The binder covered a mostly helical surface of its target, a DUF2285 domain-containing protein from Hyphomicrobiales. One helical stretch offered nonpolar side chains flanked by acidic ones, another added methionine, tryptophan and basic residues, and a loop with a proline lay at the edge.

Target sequence: MPKQPNSHIANAAPTSSVPTGYDEDRMLTYIRLLDASAEGTDWREVARIVLHIDPEREPERAFRAWATHLARARWMTRKRNELRQLHDEWWG

Starting minibinder, 65 residues: SVEEQRRQVSSLISRLSKVRPKIAKLVGEYLQEKIRQVKTPAQMATVDSNIKALEYMVDYFEARN

This is the structural model for those sequences.
């Protein structure tokens, strides 16, 4: 299963200033993280269901993976908003 | 509007499928189902956030091809 569960969730998301191959392979993961955050889902359940990390067995790993991958997903949203704001300034 | 969201997702998924067809299928199926379930402004805002993140990644990966 080339893009499936053997695409392990790293302990922390990348910090590169541009998307990486890791990010491409986890595009759906990021979308699900944004969804869960918007719904107010407890981070433990998000780690268990979306990231497949058991927060009771590995609480530090689960929290770090959840926090950094959610931040990464939000970063992608902010970059799109930044480009939109520049567009409005040029056309406004 | 939900109709506008559906058009945006369809366009992005069509673009993504030209460079990453398997990922496009998975993401498209997920977002099309989420859009069918939208009933509140909060759900619409969540889909908008998904669309923004998707658009950024599609733009980036197209530029690399």
């Amino acid at each position: 299963m080339p893009k499936q569960p053997n695409s392990h969730i790293a302990n922390a998301a990348p910090t590169s200033s541009v998307p990486t191959g890791y990010d491409e392979d986890r595009m759906l993961t990021y979308i699900r993280l944004l969804d869960a955050s918007a719904e107010g889902t407890d981070w433990r359940e998000v780690a268990r269901i979306v990231l497949h990390i058991d927060p009771e067995r590995e609480p530090e790993r689960a929290f770090r993976a959840w926090a950094t991958h959610l931040a990464r997903a939000r970063w992608m949203t902010r970059k799109r908003n930044e480009l939109r704001q520049l567009h409005d300034e040029w056309w406004g | 509007s939900v109709e506008e969201q559906r058009r945006q997702v369809s366009s992005l998924i069509s673009r993504l499928s030209k460079v990453r067809p398997k990922i496009a299928k998975l993401v498209g199926e997920y977002l099309q189902e989420k859009i069918r379930q939208v009933k509140t402004p909060a759900q619409m805002a969540t889909v908008d956030s998904n669309i923004k993140a998707l658009e950024y990644m599609v733009d980036y990966f197209e530029a690399r091809n």

The binder's second helix lay along target Met27, Leu28, Ile31 and Asp35, while its third reached across to target Pro19, Met76 and Arg80. All structures and outcomes here were computed, not measured, so every effect on binding is a prediction. Each step mutated the working design, the best-ranked binder up to that point, and was compared with it.

## Step 1: Met57Arg

Met57Arg, in the third helix, ranked worse and was dropped. The methionine had rested against target Asp23, Glu24, Met27 and Met76, whereas the arginine variant could not be placed reliably. Despite the acids nearby, a charged group probably suited the space beside the target's methionines poorly.

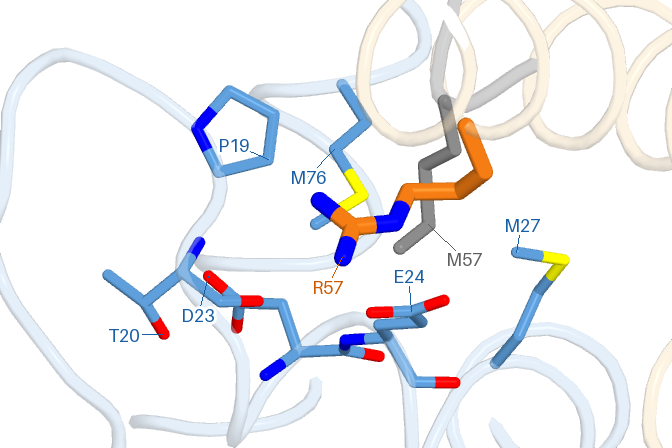
Met57Arg laid onto the earlier design's pose, with the old side chain gray, the new one orange, and target residues including Glu24, Met27 and Met76 blue. These views use one predicted model apiece and draw its polar contacts as dashes; some don't hold up in repeat predictions, and the text doesn't count them.

## Step 2: Ile23Lys

Ile23Lys, in the second helix, left the ranking about the same. Isoleucine had touched target Glu24 and Met27; lysine instead lay against target Asp25 and hydrogen-bonded to its backbone. The polar gain may have offset the nonpolar loss. Isoleucine stayed.

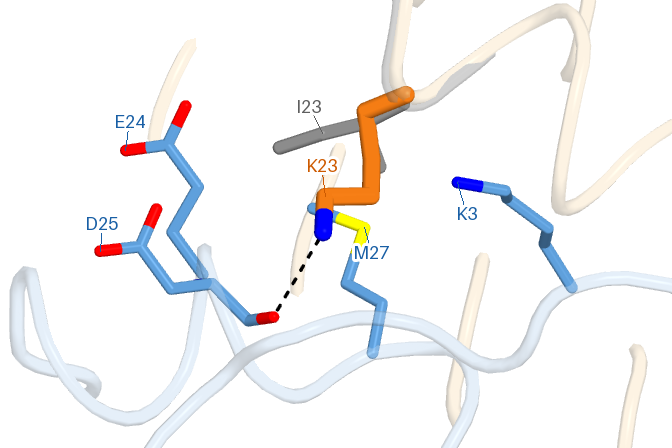
Ile23Lys beside target Glu24, Asp25 and Met27.

## Step 3: Tyr60Phe

Tyr60Phe ranked better and entered the working design. Either ring, late in the third helix, met target Val18 and Pro19, and neighboring binder Phe61 now also reached target Met27. Removing the hydroxyl may have suited this nonpolar patch, though the ring's unchanged partners offered no clear explanation.

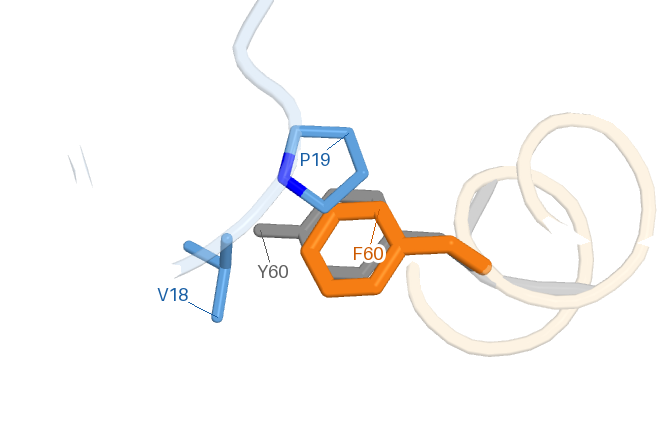
Tyr60Phe with target Val18 and Pro19.

## Step 4: Glu55Asp

Glu55Asp made little difference to the ranking and was not kept. From the third helix, glutamate had formed salt bridges with target Arg80 and Arg84. The shorter aspartate retained only Arg80, suggesting that the link to Arg84 added little.

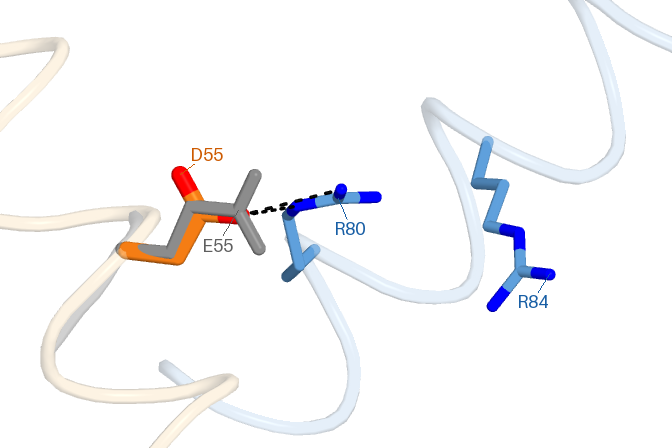
Glu55Asp with target Arg80 and Arg84.

## Step 5: Ile23Val

With Ile23Val, the design ranked about level, so isoleucine remained. Valine, one carbon smaller, kept target Met27 but no longer touched Asp25. Elsewhere, binder Met57 gained target Pro19 and binder Phe61 lost target Met27. A smaller aliphatic side chain appeared sufficient here.

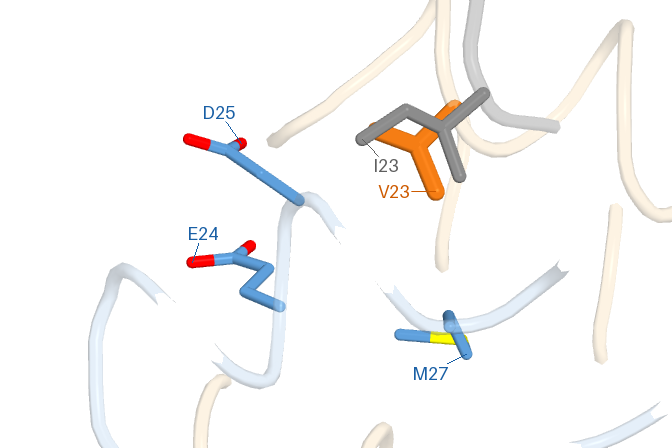
Ile23Val near target Glu24, Asp25 and Met27.

## Step 6: Met57Ile

Met57Ile ranked worse and was set aside. Isoleucine still met target Met27 and Met76, exchanging Asp23 for Glu24, but binder Ile23 and Phe61 both lost touch with target Met27. Isoleucine branches next to the backbone, and may have fitted less easily than flexible methionine despite being nonpolar too.

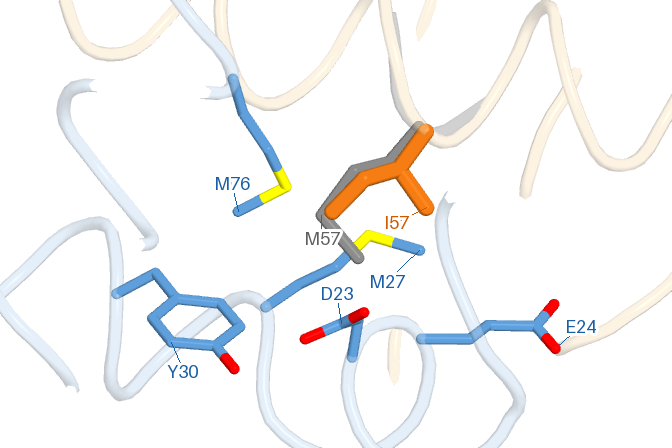
Met57Ile among target Asp23, Glu24, Met27 and Met76.

## Step 7: Leu26Ser, Asn50Tyr, Tyr56Phe

Together, Leu26Ser, Asn50Tyr and Tyr56Phe ranked about the same, and none was kept. Binder position 26 only grazed the target before and after. Tyr50 preserved asparagine's contact with target Ile31 and hydrogen bond to Asp35, while adding Leu34 and a bond to the Asp35 backbone. Phe56 held target Pro19, Trp75, Met76 and Lys79 but lost Arg80 and Leu83, and binder Thr46 lost target Asp35 and Ala38. Gains and losses may have canceled.

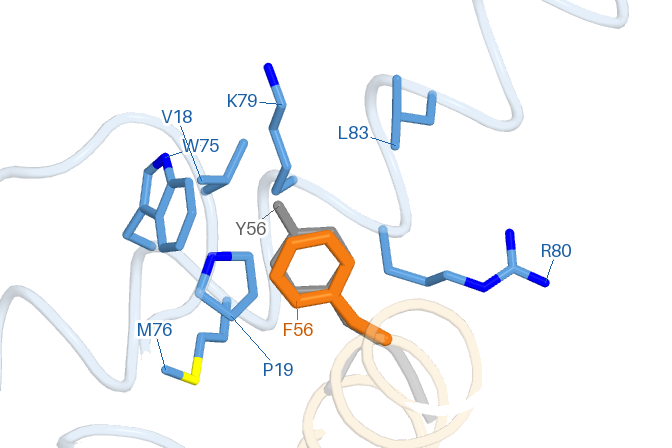
Tyr56Phe among target Pro19, Trp75, Met76 and Lys79.

## Step 8: Tyr30Ile

The design ranked far worse with Tyr30Ile, so tyrosine stayed. This second-helix residue had spanned target Leu28, Ile31, Arg32 and Asp35, hydrogen-bonding to the last. The variant gave no trustworthy binding arrangement, plausibly because isoleucine has neither the ring's reach nor its hydroxyl.

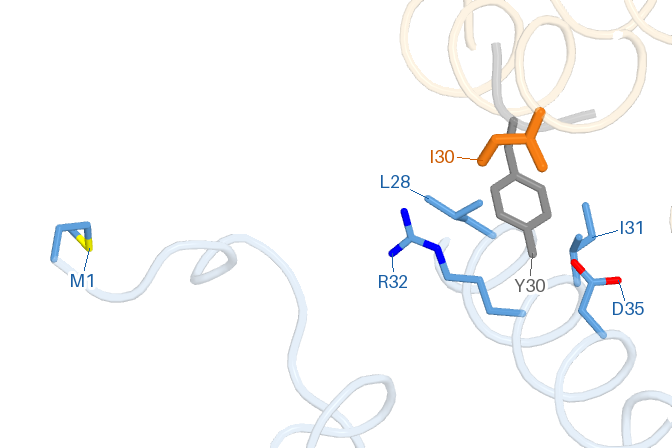
Tyr30Ile with target Leu28, Ile31, Arg32 and Asp35.

## Step 9: Glu55His, Met57Leu, Phe60Ala

Combining Glu55His, Met57Leu and Phe60Ala produced no clear change in rank, and the set was not retained. Histidine replaced glutamate's salt bridges with a hydrogen bond to target Arg80. Leucine kept methionine's partners and added target Pro19, while alanine kept Pro19 but lost Val18. Binder Arg20 and Lys34 lost salt bridges to target Glu24 and Glu39, respectively. In this company, at least, leucine was tolerated and the ring at 60 was dispensable.

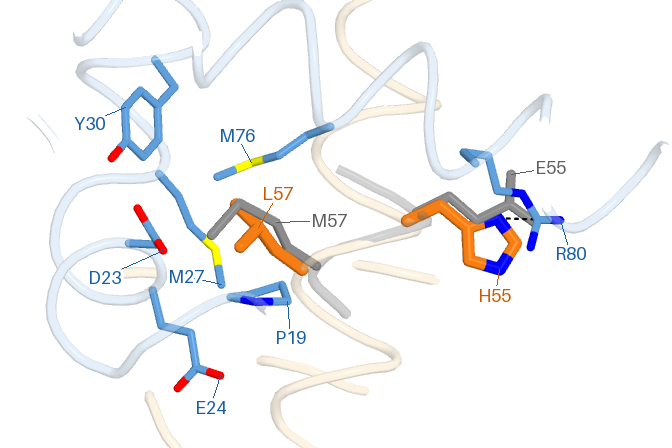
Met57Leu and Glu55His with target Pro19, Met27, Met76 and Arg80.

## Step 10: Arg20Lys, Asn50Trp, Lys52Thr

Arg20Lys, Asn50Trp and Lys52Thr ranked worse as a group and were discarded. In the binder's loop, Arg20 had paired with target Glu24. Binder Asn50 had met target Ile31 and Asp35, and binder Lys52 had touched target Thr77 and Asn81. The variant's placement was uncertain. Tryptophan might have been too bulky, but no single mutation could be blamed.

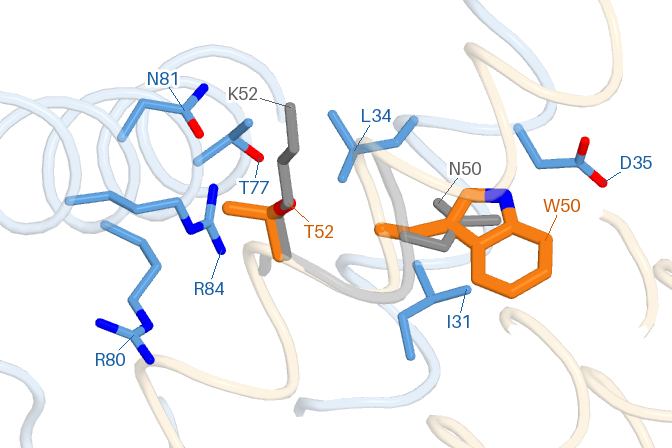
Lys52Thr and Asn50Trp with target Ile31, Asp35, Thr77 and Asn81.

## Step 11: Ile23Tyr

Ile23Tyr ranked worse, leaving the working design unchanged. Tyrosine touched target Asp25 but not Met27. Binder Val27 also lost target Leu28, and binder Phe61 lost target Pro19 and Thr20. Since lysine had given up Met27 without penalty, the ring's bulk was the likelier problem.

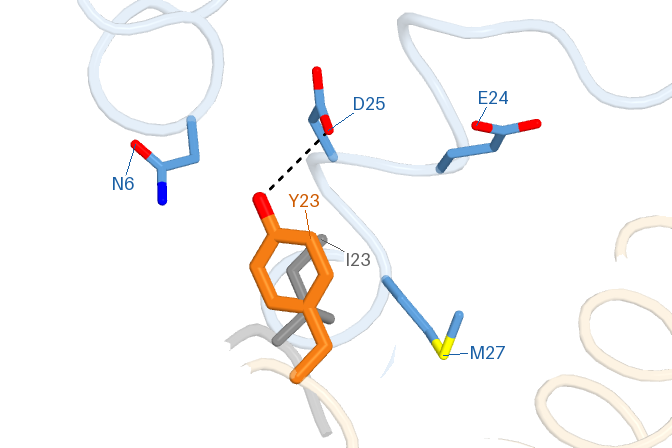
Ile23Tyr near target Glu24, Asp25 and Met27.

## Step 12: Glu55Gln

The ranking held steady with Glu55Gln, which was not adopted. Glutamine, similar in size but uncharged, still lay against target Arg80 without glutamate's salt bridges, and binder Ile23 lost target Asp25. A negative charge here seemed to contribute little to predicted binding.

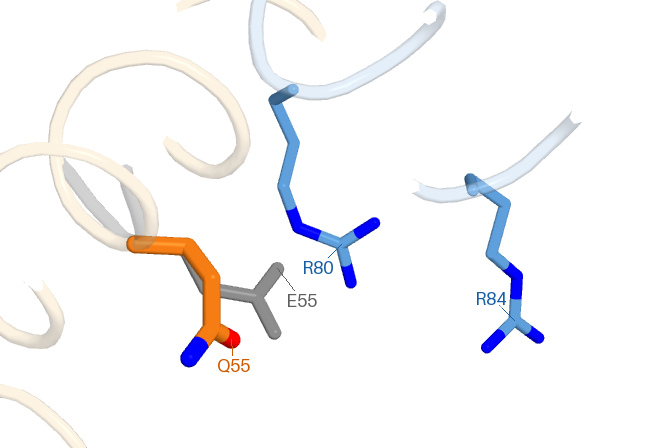
Glu55Gln beside target Arg80 and Arg84.

## Step 13: Leu31Ile, Lys52Ser, Phe60Leu

Leu31Ile, Lys52Ser and Phe60Leu jointly ranked about even with the working design and went no further. The binder's new isoleucine only brushed target Ile31, where leucine had packed. Serine gave up target Thr77 and Asn81 and scarcely reached Arg80, while Leu60 kept only target Pro19. Among other shifts, binder Met57 gained target Ile31 and binder Phe61 gained target Asp23 and Met76, perhaps compensating.

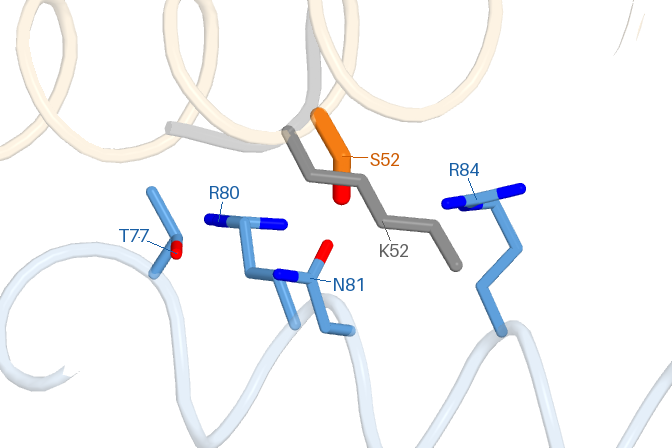
Lys52Ser with target Thr77, Arg80 and Asn81.

## Step 14: Phe61Val

Phe61Val, near the end of the third helix, ranked better and was carried forward alongside Tyr60Phe. Phenylalanine had covered target Pro19, Thr20, Glu24 and Met27; valine touched only Glu24. Binder Met57 gained target Pro19, while binder Arg20 and Ile23 lost some packing. The smaller residue may have eased crowding, but the contacts alone did not explain the result.

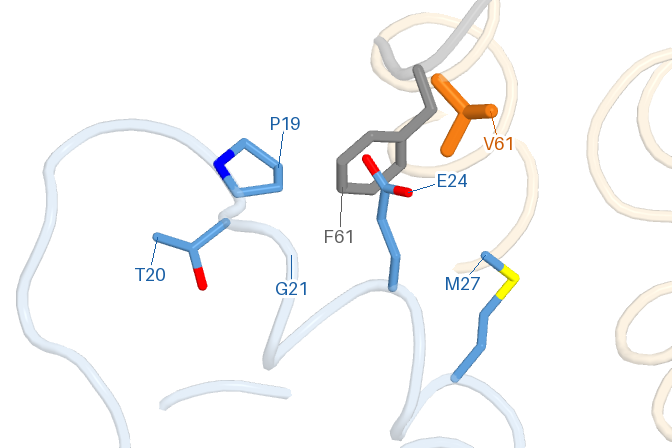
Phe61Val with target Pro19, Thr20, Glu24 and Met27.

## Step 15: Asn50Met, Glu55His, Phe60Ser

With Asn50Met, Glu55His and Phe60Ser, the variant ranked far better and became the working design. Methionine gave up the hydrogen bond to target Asp35 and lay along Ile31, Leu34 and Asp35. Histidine stayed against target Arg80 without a salt bridge, and serine kept target Pro19 but lost Val18.

Binder Val27, Ala53 and Leu54 gained target Met27, Met76 and Ile31, respectively, although binder Thr46 and Met57 shed some contacts. Closer nonpolar packing across the center was a plausible cause. Credit belonged to the whole set, since none of these mutations was tried alone.

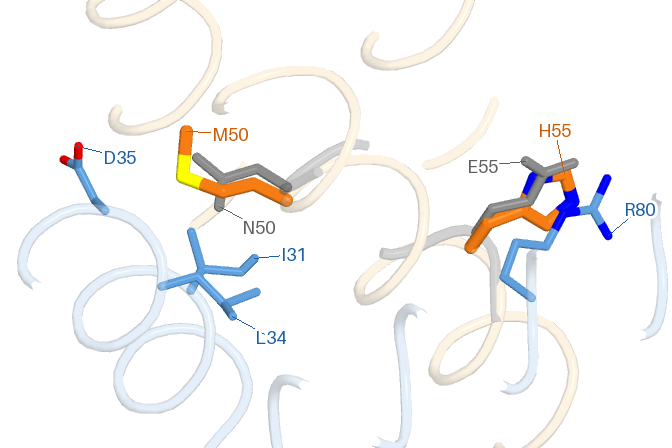
Asn50Met and Glu55His with target Ile31, Leu34, Asp35 and Arg80.

## Step 16: Ile23Trp

Ile23Trp ranked worse and was rejected. Like tyrosine, tryptophan kept target Asp25 and lost Met27. Binder Val27 and Ala53 lost their recently gained contacts, although binder Ser60 formed a hydrogen bond to target Glu24 and binder Val61 reached target Met27. Again, a large ring seemed to unsettle packing beyond its own site.

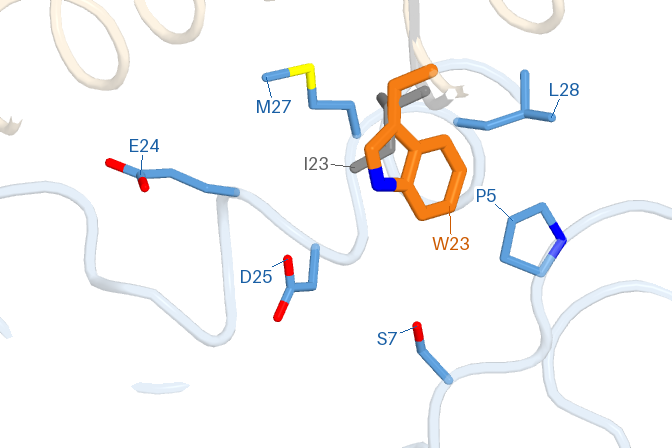
Ile23Trp near target Glu24, Asp25, Met27 and Leu28.

## Step 17: Ser60Val

Ser60Val ranked neither clearly better nor worse, so serine stayed. Both side chains touched target Pro19. Binder Met57 regained target Pro19 and Glu24, while binder Leu54 lost target Ile31 and binder Arg64 lost its packing against target Glu24. Extra nonpolar surface here brought no evident benefit.

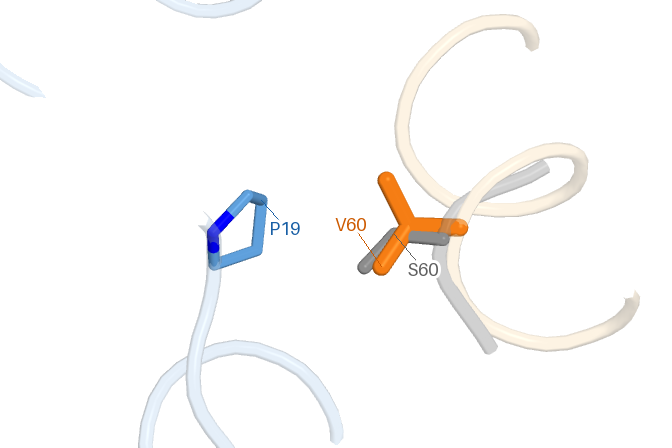
Ser60Val beside target Pro19.

## Step 18: Tyr30His, Ala53Leu, Leu54His

The combination of Tyr30His, Ala53Leu and Leu54His ranked far worse and was dropped. Binder Tyr30 had stretched from target Leu28 to Asp35, with binder Ala53 against target Met76 and binder Leu54 against target Ile31. No dependable complex emerged for the variant. Losing the tyrosine echoed step 8, but added bulk at 53 or polarity at 54 could also have mattered.

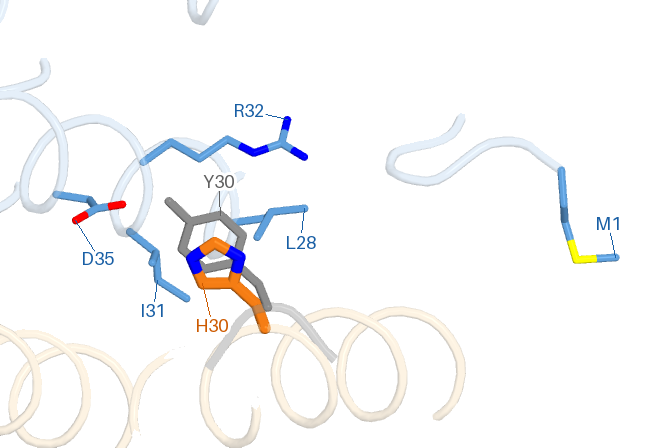
Tyr30His with target Leu28, Ile31, Arg32 and Asp35.

## Step 19: Ser49Asp

Ser49Asp, in the third helix, left the rank essentially unchanged and was not kept. Aspartate preserved the backbone hydrogen bond with target Thr77 but replaced serine's side-chain bond with simple packing, and binder Ala53 lost target Met76. The serine hydroxyl appeared dispensable.

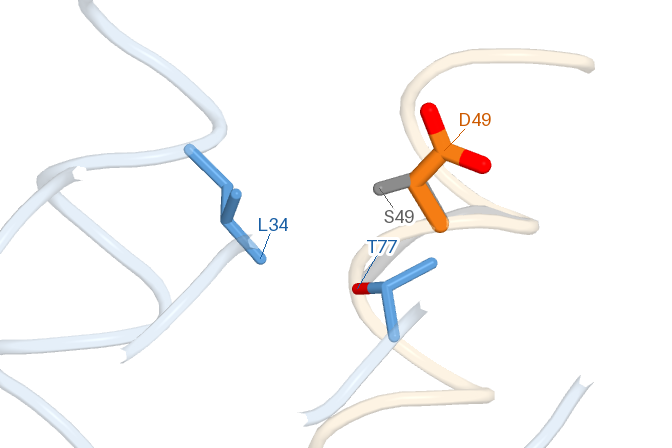
Ser49Asp with target Leu34 and Thr77.

## What the predictions favored

The best design overall came from step 15 and ranked far better than the start. It carried Asn50Met, Glu55His, Tyr60Ser (by way of phenylalanine) and Phe61Val, and its interface was modeled with confidence.

Final sequence: SVEEQRRQVSSLISRLSKVRPKIAKLVGEYLQEKIRQVKTPAQMATVDSMIKALHYMVDSVEARN

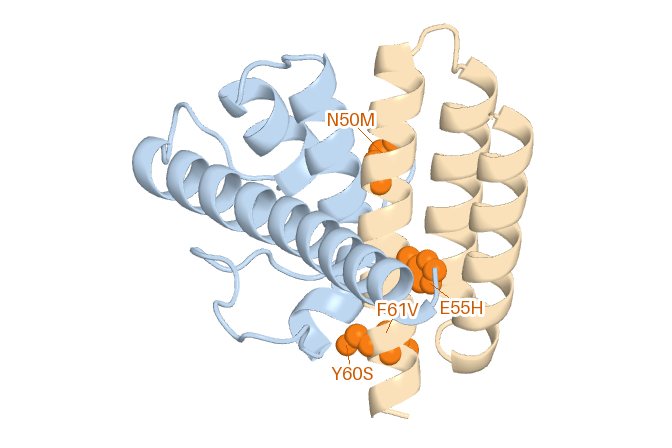
The whole final complex, with the target pale blue, the binder pale orange and side chains that differ from the start as orange spheres.

The predictions favored a nonpolar binder face over target Met27, Ile31, Leu34 and Met76, formed by binder Val27, Leu31, Met50, Ala53, Leu54 and Met57. Methionine suited position 57, with leucine tolerated in one combination, and methionine at 50 belonged to the most successful set. Beside this face, they favored tyrosine at binder position 30, hydrogen-bonded to target Asp35. Binder position 56 bridged target Pro19 and Trp75, though only aromatic rings were tried there.

The edges were more permissive. Binder position 23 accepted isoleucine, valine or lysine, 55 needed no negative charge, 60 could be small, and 61 ranked better with valine than phenylalanine. The predictions argued against large rings at 23, arginine or isoleucine at 57, and replacing the binder's Tyr30.